# Reading a minibinder one mutant at a time

The target is an MI domain-containing protein from Rotaria sordida.

Target sequence: MIHLGKTISTNTDPEQCAFKLLQMDLNPQQEMELCQMIMDICVQRRTYEAFFGLLSQALCVFKKEYVQYFEKLIQVQYKTGHGLENVKLRSAAKLFTHLLVTNTMSWAALDHIPIAEEDKTSTSAKFLKMLLSEVIQHLSEPHEIIL

Starting binder: NRIERIRELYKDYKEFLRDEFEELARKNPSPEAERQYRRAMTILSSVLDKIEERNIERAEEEERQ

The two are predicted to dock like this:
């Protein structure tokens, strides 16, 4: 395996892609960078693609250490959400929604986020509301199973 | 004070969540959809309560120091 971005971009099956990425013998810093890259590619698409939620989930299922990397990503996104356009922020929220509703990641990841001094108009509040909205919409679909 | 701001912020999150629930329930009033919405509401409200309480505990600890 030569390049992480290329592997992600050329695979159409999330589980096969996760398997290939895990064979690359990455150290923890590189594993964190991989998770950031998955998010970066995801939010750069015109619209959210389910591949990215499924890839992220597969990594976490195959190797539990990946859960903490995605927990770090949601915490960073919560704190820095001001820097993303609404479309990209919604794509990020959709990826995290998939991890939350599949019980791949715990809502407890949000317990450690520092309280902003700002009120309900803060970037943190905006991201949390977007995340809540995506979760409710996802769970409203007739074929979805309970959290 | 800081604790009051935390409580007001999380009250706003819960009101937002309730408003989203009512909108979806109005658009799709089937009993099955309502059961799913209520379960999601219960879970998310509980999540928000836990996060709020931990932030209040942290704020109280900081004021004592």
């Amino acid at each position: 395996m030569i390049h992480l971005g290329k592997t992600i971009s050329t695979n159409t099956d999330p589980e096969q892609c996760a398997f290939k990425l895990l064979q690359m013998d990455l150290n923890p810093q590189q594993e964190m960078e991989l998770c950031q890259m998955i998010m970066d590619i995801c939010v750069q698409r015109r619209t959210y693609e389910a591949f990215f939620g499924l890839l992220s989930q597969a990594l976490c299922v195959f190797k539990k250490e990946y859960v903490q990397y995605f927990e770090k990503l949601i915490q960073v996104q919560y704190k820095t959400g001001h820097g993303l356009e609404n479309v990209k922020l919604r794509s990020a929220a959709k990826l995290f929604t998939h991890l939350l509703v599949t019980n791949t990641m715990s809502w407890a990841a949000l317990d450690h986020i520092p309280i902003a001094e700002e009120d309900k108009t803060s970037t943190s509040a905006k991201f949390l509301k977007m995340l809540l909205s995506e979760v409710i919409q996802h769970l409203s679909e007739p074929h979805e199973i309970i959290l | 004070n800081r604790i009051e701001r935390i409580r007001e912020l999380y009250k706003d999150y819960k009101e937002f969540l309730r408003d989203e629930f009512e909108e979806l329930a109005r658009k799709n009033p089937s009993p099955e959809a309502e059961r799913q919405y209520r379960r999601a509401m219960t879970i998310l409200s509980s999540v928000l309560d836990k996060i709020e309480e931990r932030n209040i505990e942290r704020a109280e600890e900081e004021e004592r120091q």

All structures and binding effects described here are computer predictions rather than measurements.

## 1. L17->Y

L17, in the binder's first helix, only grazes the target's L132 and I136. If we introduce L17->Y, does predicted binding go down?

Yes, it drops sharply, and the model cannot place the binder with confidence. Tyrosine's bulky ring and polar hydroxyl probably fit poorly against these two greasy side chains. The starting design remains the baseline.

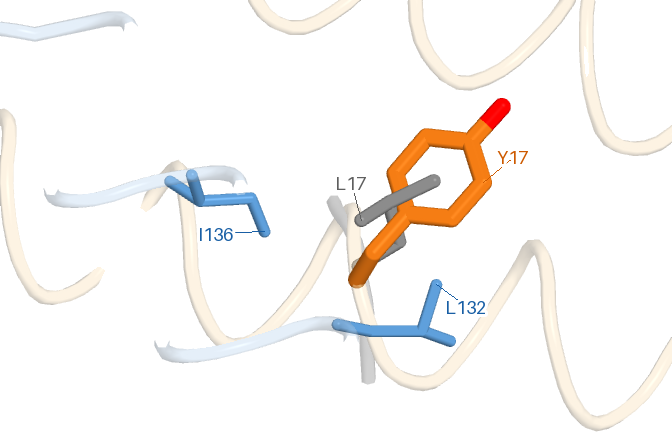
L17->Y near the target's L132 and I136, with the old side chain in gray, the new one in orange and target residues in blue. In every panel, a dashed line is a polar contact in that particular model; the text counts only contacts that most of the models share.

## 2. Y13->L + I43->E

Y13 in helix 1 rests against the target's A125, L128 and K129, while I43 in helix 2 meets target L147. Would Y13->L + I43->E hurt the binder's grip?

No, predicted binding holds about steady, although the binder shifts position. L13 trades target A125 for L132, and E43 still touches L147. Contacts with target K120 fade while binder N55 reaches target D111, so gains and losses may cancel. The baseline stays.

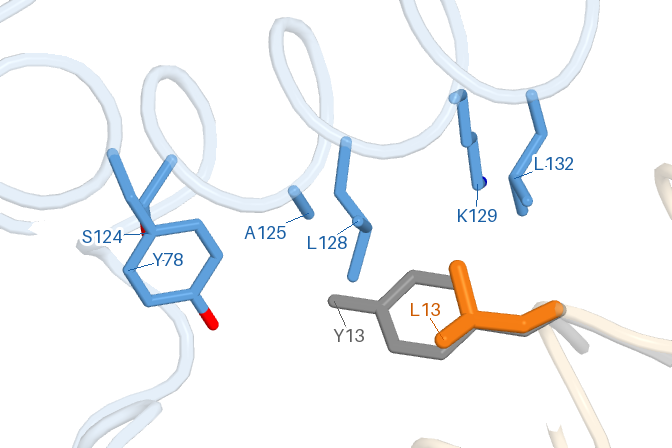
Y13->L among the target's A125, L128, K129 and L132.

## 3. L48->K

L48, in helix 2, lies against the target's L132. Could L48->K weaken the interaction?

Yes, the model expects a large loss and finds no reliable binding arrangement. A likely reason is that lysine brings a charge into a hydrophobic contact, where it would give up water without gaining a partner. Leucine stays.

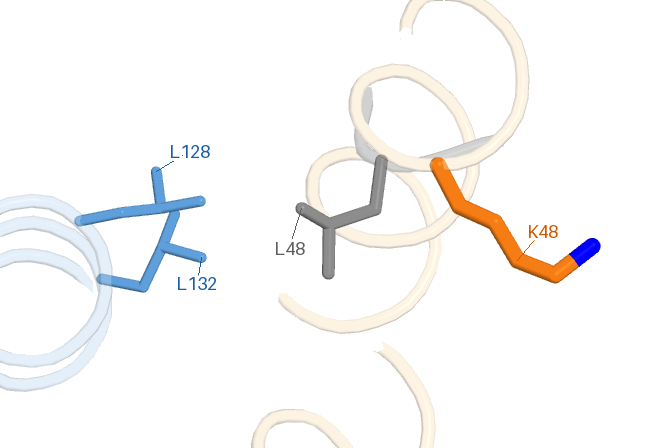
L48->K beside the target's L128 and L132.

## 4. Q36->R + R39->Q

In helix 2, Q36 brushes the target's L139, E144 and I146, and R39 leans on I146. What is the effect of Q36->R + R39->Q?

Favourable: predicted binding improves, and this becomes the baseline. R36 hydrogen-bonds to the backbone of target S140 and lies against S140 and P142, while Q39 has no lasting contact. Arginine's reach may suit the spot where this target helix ends, though the two substitutions are not tested apart.

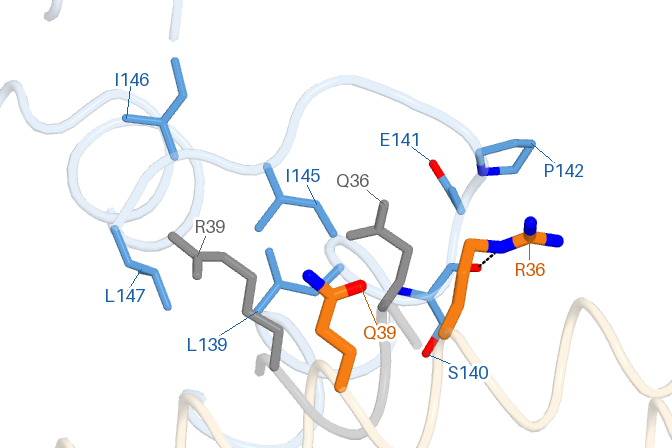
Q36->R + R39->Q near the target's S140, P142 and I146.

## 5. F16->A + L48->R

The binder's F16 sits against target K129, and its L48 against target L132. With F16->A + L48->R, does predicted binding go down?

Yes, steeply, with no trustworthy placement of the binder. Alanine removes a broad packing surface, and arginine puts a charge where lysine was poorly tolerated in mutant 3. Either could be responsible, and neither is kept.

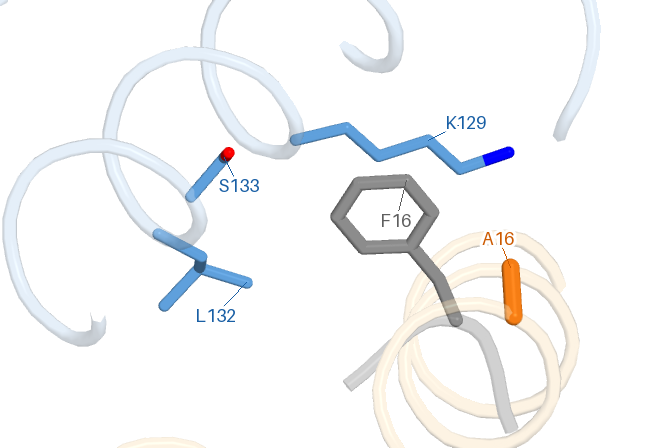
F16->A, laid onto the earlier design's pose, near the target's K129, L132 and S133.

## 6. L17->I + A40->G

L17 now makes only glancing contact with target I136, and A40 in helix 2 rests on target L139. Would L17->I + A40->G hurt the binder's grip?

No, it is predicted to improve it, and both substitutions join the baseline. I17 nestles against target L132 and I136, while G40 hardly reaches L139. The binder's E20 and F21 also pick up I136 as L24 lets go of it. Isoleucine may fit this hydrophobic patch better, or glycine may let the helices settle differently.

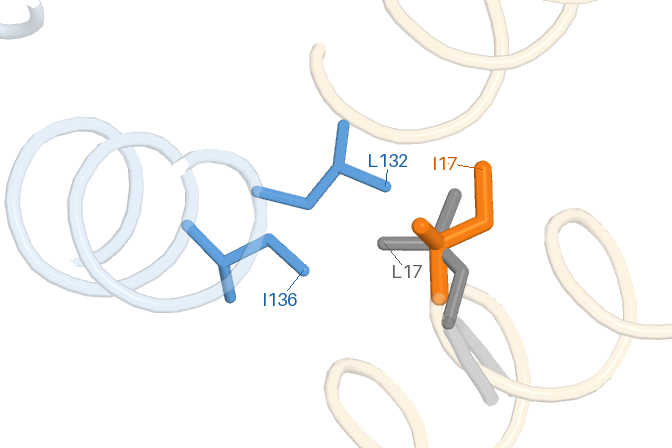
L17->I beside the target's L132 and I136.

## 7. F16->W + V47->T

F16 contacts the target's K129, and V47 in helix 2 contacts its W107. Could F16->W + V47->T weaken the interaction?

Yes, it likely does. W16 spreads across target K129, L132 and S133, but the binder's D12 swaps its salt bridge from K129 to K120, and Y13 loses A125 and K129. T47 leaves target W107 for L110. The larger ring may displace its neighbours, or threonine may be too polar for W107. The baseline is unchanged.

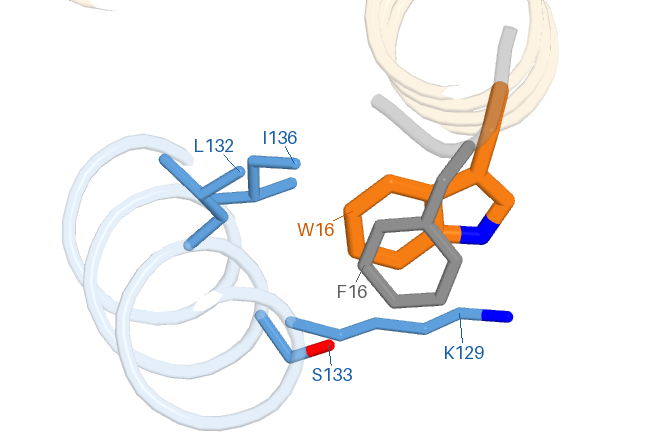
F16->W with the target's K129, L132, S133 and I136.

## 8. D12->E

D12, in helix 1, forms a salt bridge with the target's K129. How does D12->E affect binding?

Unfavourably: predicted binding suffers. E12 carries the same charge but makes no persistent contact with the target. One extra methylene apparently moves the carboxylate out of position, a reminder that salt bridges depend on geometry too. Aspartate stays.

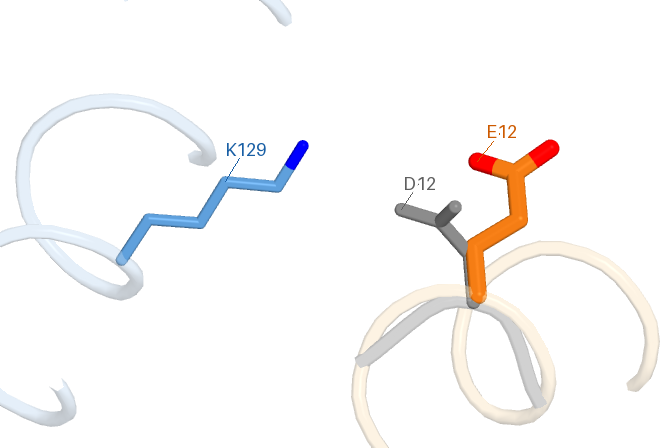
D12->E near the target's K129.

## 9. Y37->N

Y37, in helix 2, lies against the target's S140. If we introduce Y37->N, does predicted binding go down?

No, it goes up, making this the new baseline. N37 hydrogen-bonds to S140, and the binder's L24 regains target I136. A compact amide plausibly suits a small polar serine better than a large ring does.

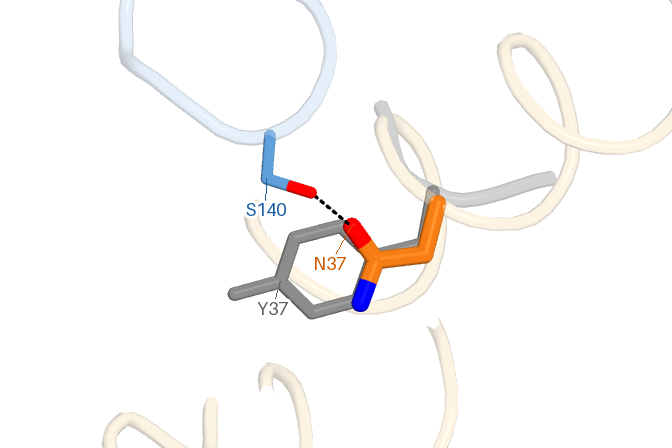
Y37->N beside the target's S140.

## 10. D12->E + F16->Q

D12 touches target K120 and pairs with K129, which F16 also contacts. Would D12->E + F16->Q hurt the binder's grip?

Yes, it is expected to weaken it. E12 again loses hold of the target. Q16 hydrogen-bonds to the backbone of K129, but the binder's I17 loses L132 and N37 loses its bond to S140. Since D12->E is unfavourable alone, glutamine's share is unclear. Both are discarded.

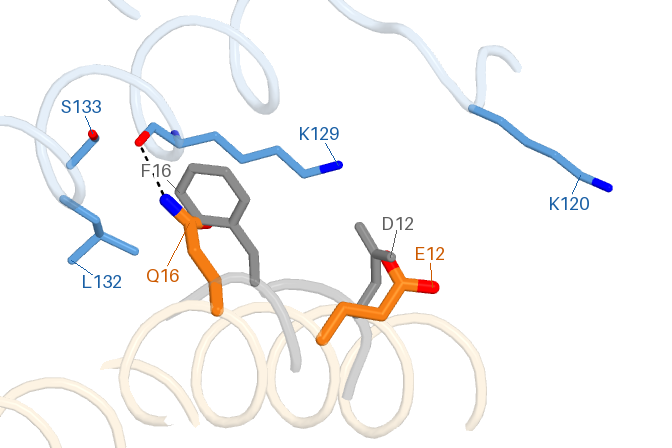
D12->E + F16->Q near the target's K120, K129, L132 and S133.

## 11. I43->Q + V47->I + L48->M + N55->I

Along helix 2, I43 has no regular partner, V47 meets target W107, L48 skims L132, and N55 touches I115. Could I43->Q + V47->I + L48->M + N55->I weaken the interaction?

Unlikely; the model expects it to strengthen, and all four enter the baseline. Q43 just reaches target L139, I47 keeps W107, M48 spans W107 and L132, and I55 covers D111 and I115. The binder's F16 gains L132 and F21 gains L139, although N37's hydrogen bond disappears. Fuller hydrophobic packing is a plausible explanation, but no single substitution can claim it.

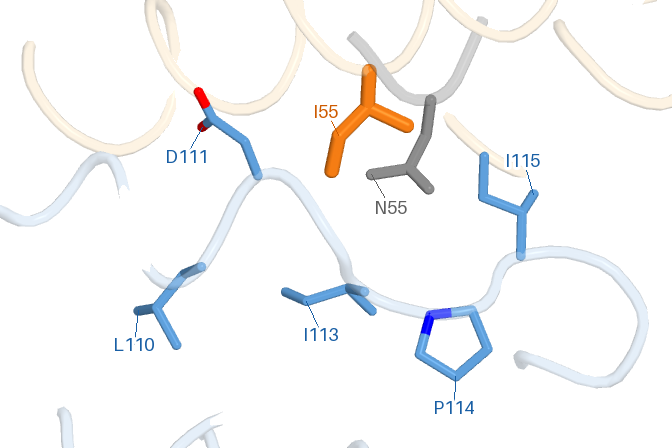
N55->I near the target's D111, I113 and I115.

## 12. F21->A + N37->R

F21 in helix 1 covers the target's I136 and L139, while N37 now only brushes S140. What does F21->A + N37->R do to binding?

The prediction is strongly unfavourable. A21 scarcely reaches I136, and R37 lies against S140. The binder's F16, L44 and M48 each lose a hydrophobic contact, although L24 gains some contact. Removing the ring may loosen the whole cluster, but arginine could contribute too. The baseline holds.

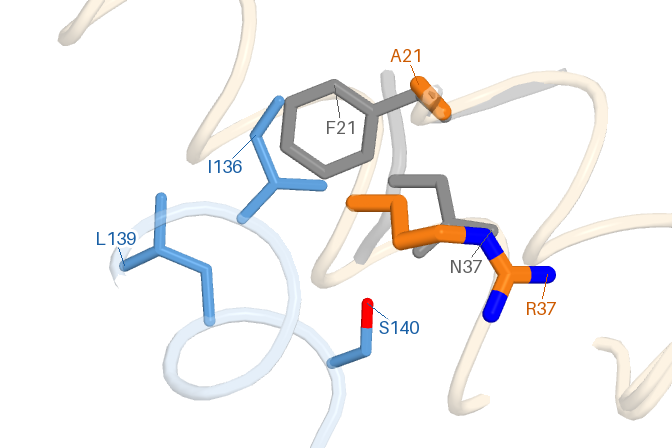
F21->A + N37->R near the target's I136, L139 and S140.

## 13. F16->M + I17->K

F16 contacts target K129 and L132, and I17 contacts L132 and I136. With F16->M + I17->K, does predicted binding go down?

Yes, it falls a long way, and no convincing complex emerges. Lysine is the likelier culprit, since it puts a charge against two hydrophobic residues, but methionine is not tested alone. Neither is carried forward.

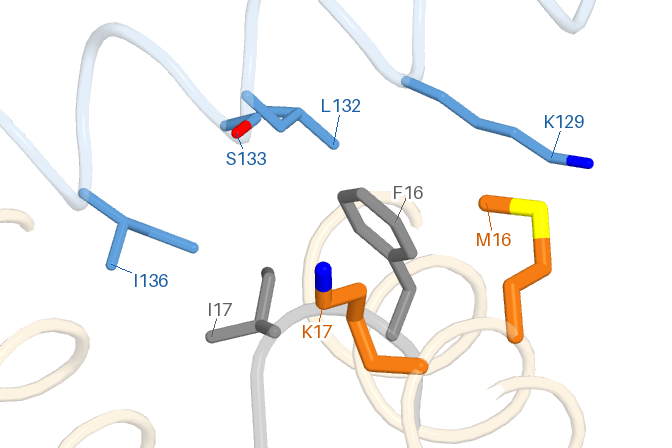
F16->M + I17->K by the target's K129, L132, S133 and I136.

## 14. N37->Q + R58->H

N37 is barely in contact with target S140, while R58 in helix 2 hydrogen-bonds to the backbone of target D111 and I113. Would N37->Q + R58->H hurt the binder's grip?

No, binding is predicted to stay about level. Q37 remains a marginal contact, and H58 makes no stable one. R58's bonds therefore seem dispensable, perhaps because water can replace them at the edge of the interface. The baseline stays.

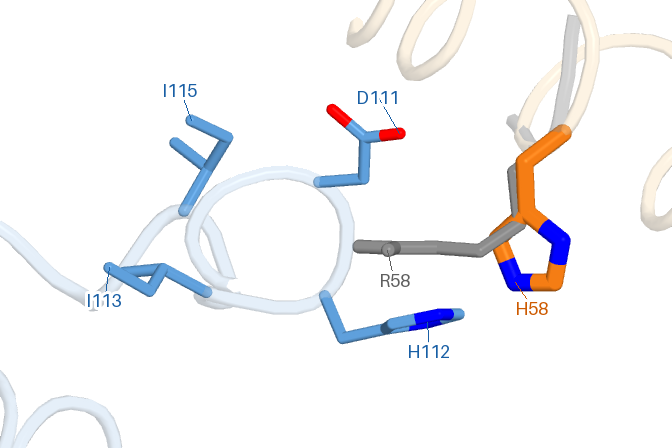
R58->H near the target's D111, H112, I113 and I115.

## 15. Y13->L

Y13 still rests on the target's A125, L128 and K129. Could Y13->L, on its own, weaken the interaction?

Unlikely; predicted binding stays similar. As in mutant 2, leucine keeps L128 and K129 and exchanges A125 for L132. This suggests the position needs hydrophobic bulk more than a ring or hydroxyl. With no clear gain, tyrosine remains.

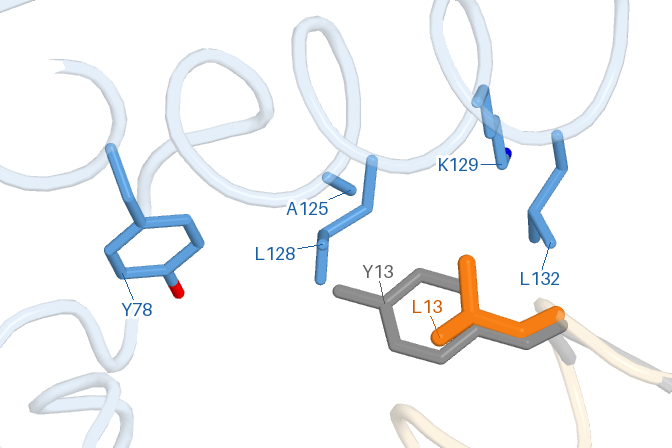
Y13->L with the target's Y78, A125, L128, K129 and L132.

## 16. Y13->N + R54->F

Y13 has those same three partners, and R54 in helix 2 lies against target D111, forming a salt bridge. What is the effect of Y13->N + R54->F?

Very unfavourable: predicted binding suffers heavily. N13 touches only target L132, and F54 stays against D111 but cannot pair with its charge. The binder's I17 also loses L132, and I51 loses W107. Lost packing and the lost salt bridge may both matter. Neither substitution is kept.

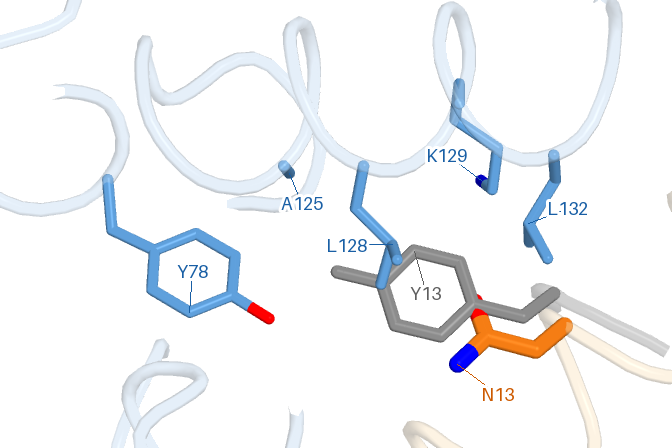
Y13->N among the target's A125, L128, K129 and L132.

## 17. L24->S + L44->I

L24 in helix 1 lightly touches target I136, Q137 and S140. L44 in helix 2 sits among target W107, L132, V135, I136 and L139. If we introduce L24->S + L44->I, does predicted binding go down?

Yes, it drops. S24 and N37 both hydrogen-bond to target S140, but I44 retains only W107 and L132. Isoleucine branches closer to the backbone and may fill this pocket less well, though serine's role is not isolated. The baseline stands.

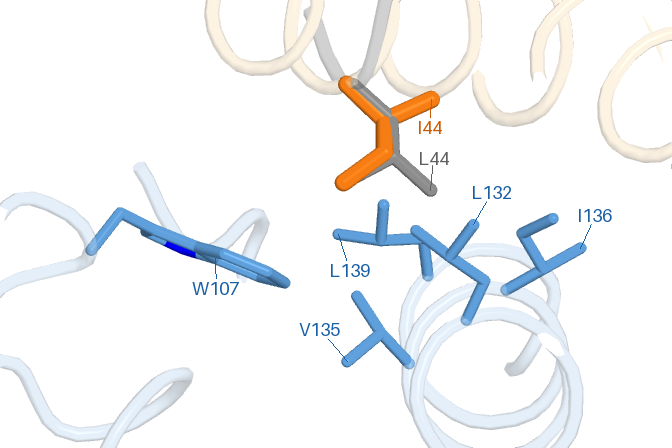
L44->I among the target's W107, L132, V135, I136 and L139.

## What this target wants

The best design is mutant 11, with a confidently modelled interface and much better predicted binding than the start. It carries L17->I + Q36->R + Y37->N + R39->Q + A40->G + I43->Q + V47->I + L48->M + N55->I.

Final binder: NRIERIRELYKDYKEFIRDEFEELARKNPSPEAERRNRQGMTQLSSIMDKIEERIIERAEEEERQ

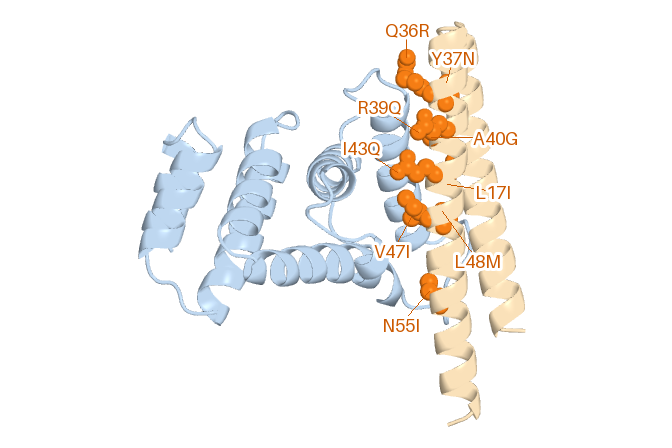
The final complex, with the target in pale blue, the binder in pale orange and side chains that differ from the start as orange spheres.

The predictions favour a well-fitted hydrophobic face over the target's W107, L132, V135, I136 and L139. The binder's L44 sits at its centre, surrounded by F16, I17, F21, I47, M48 and I51, with I55 extending the face to target I115. Positions 17 and 48 do well with medium-sized nonpolar side chains, and position 13 accepts tyrosine or leucine. Every mutant replacing F16, F21 or L44 fares worse, though each also carries a second substitution.

Around that face, the model favours a short acid at binder position 12 for target K129, and asparagine over tyrosine at 37. The best design also has R36 reaching the backbone of target S140 and R54 pairing with target D111, while R58 appears replaceable.

The predictions argue against positive charge at 17 or 48, tyrosine at 17 and glutamate at 12. They also suggest caution about trading central hydrophobic packing for hydrogen bonds at the rim.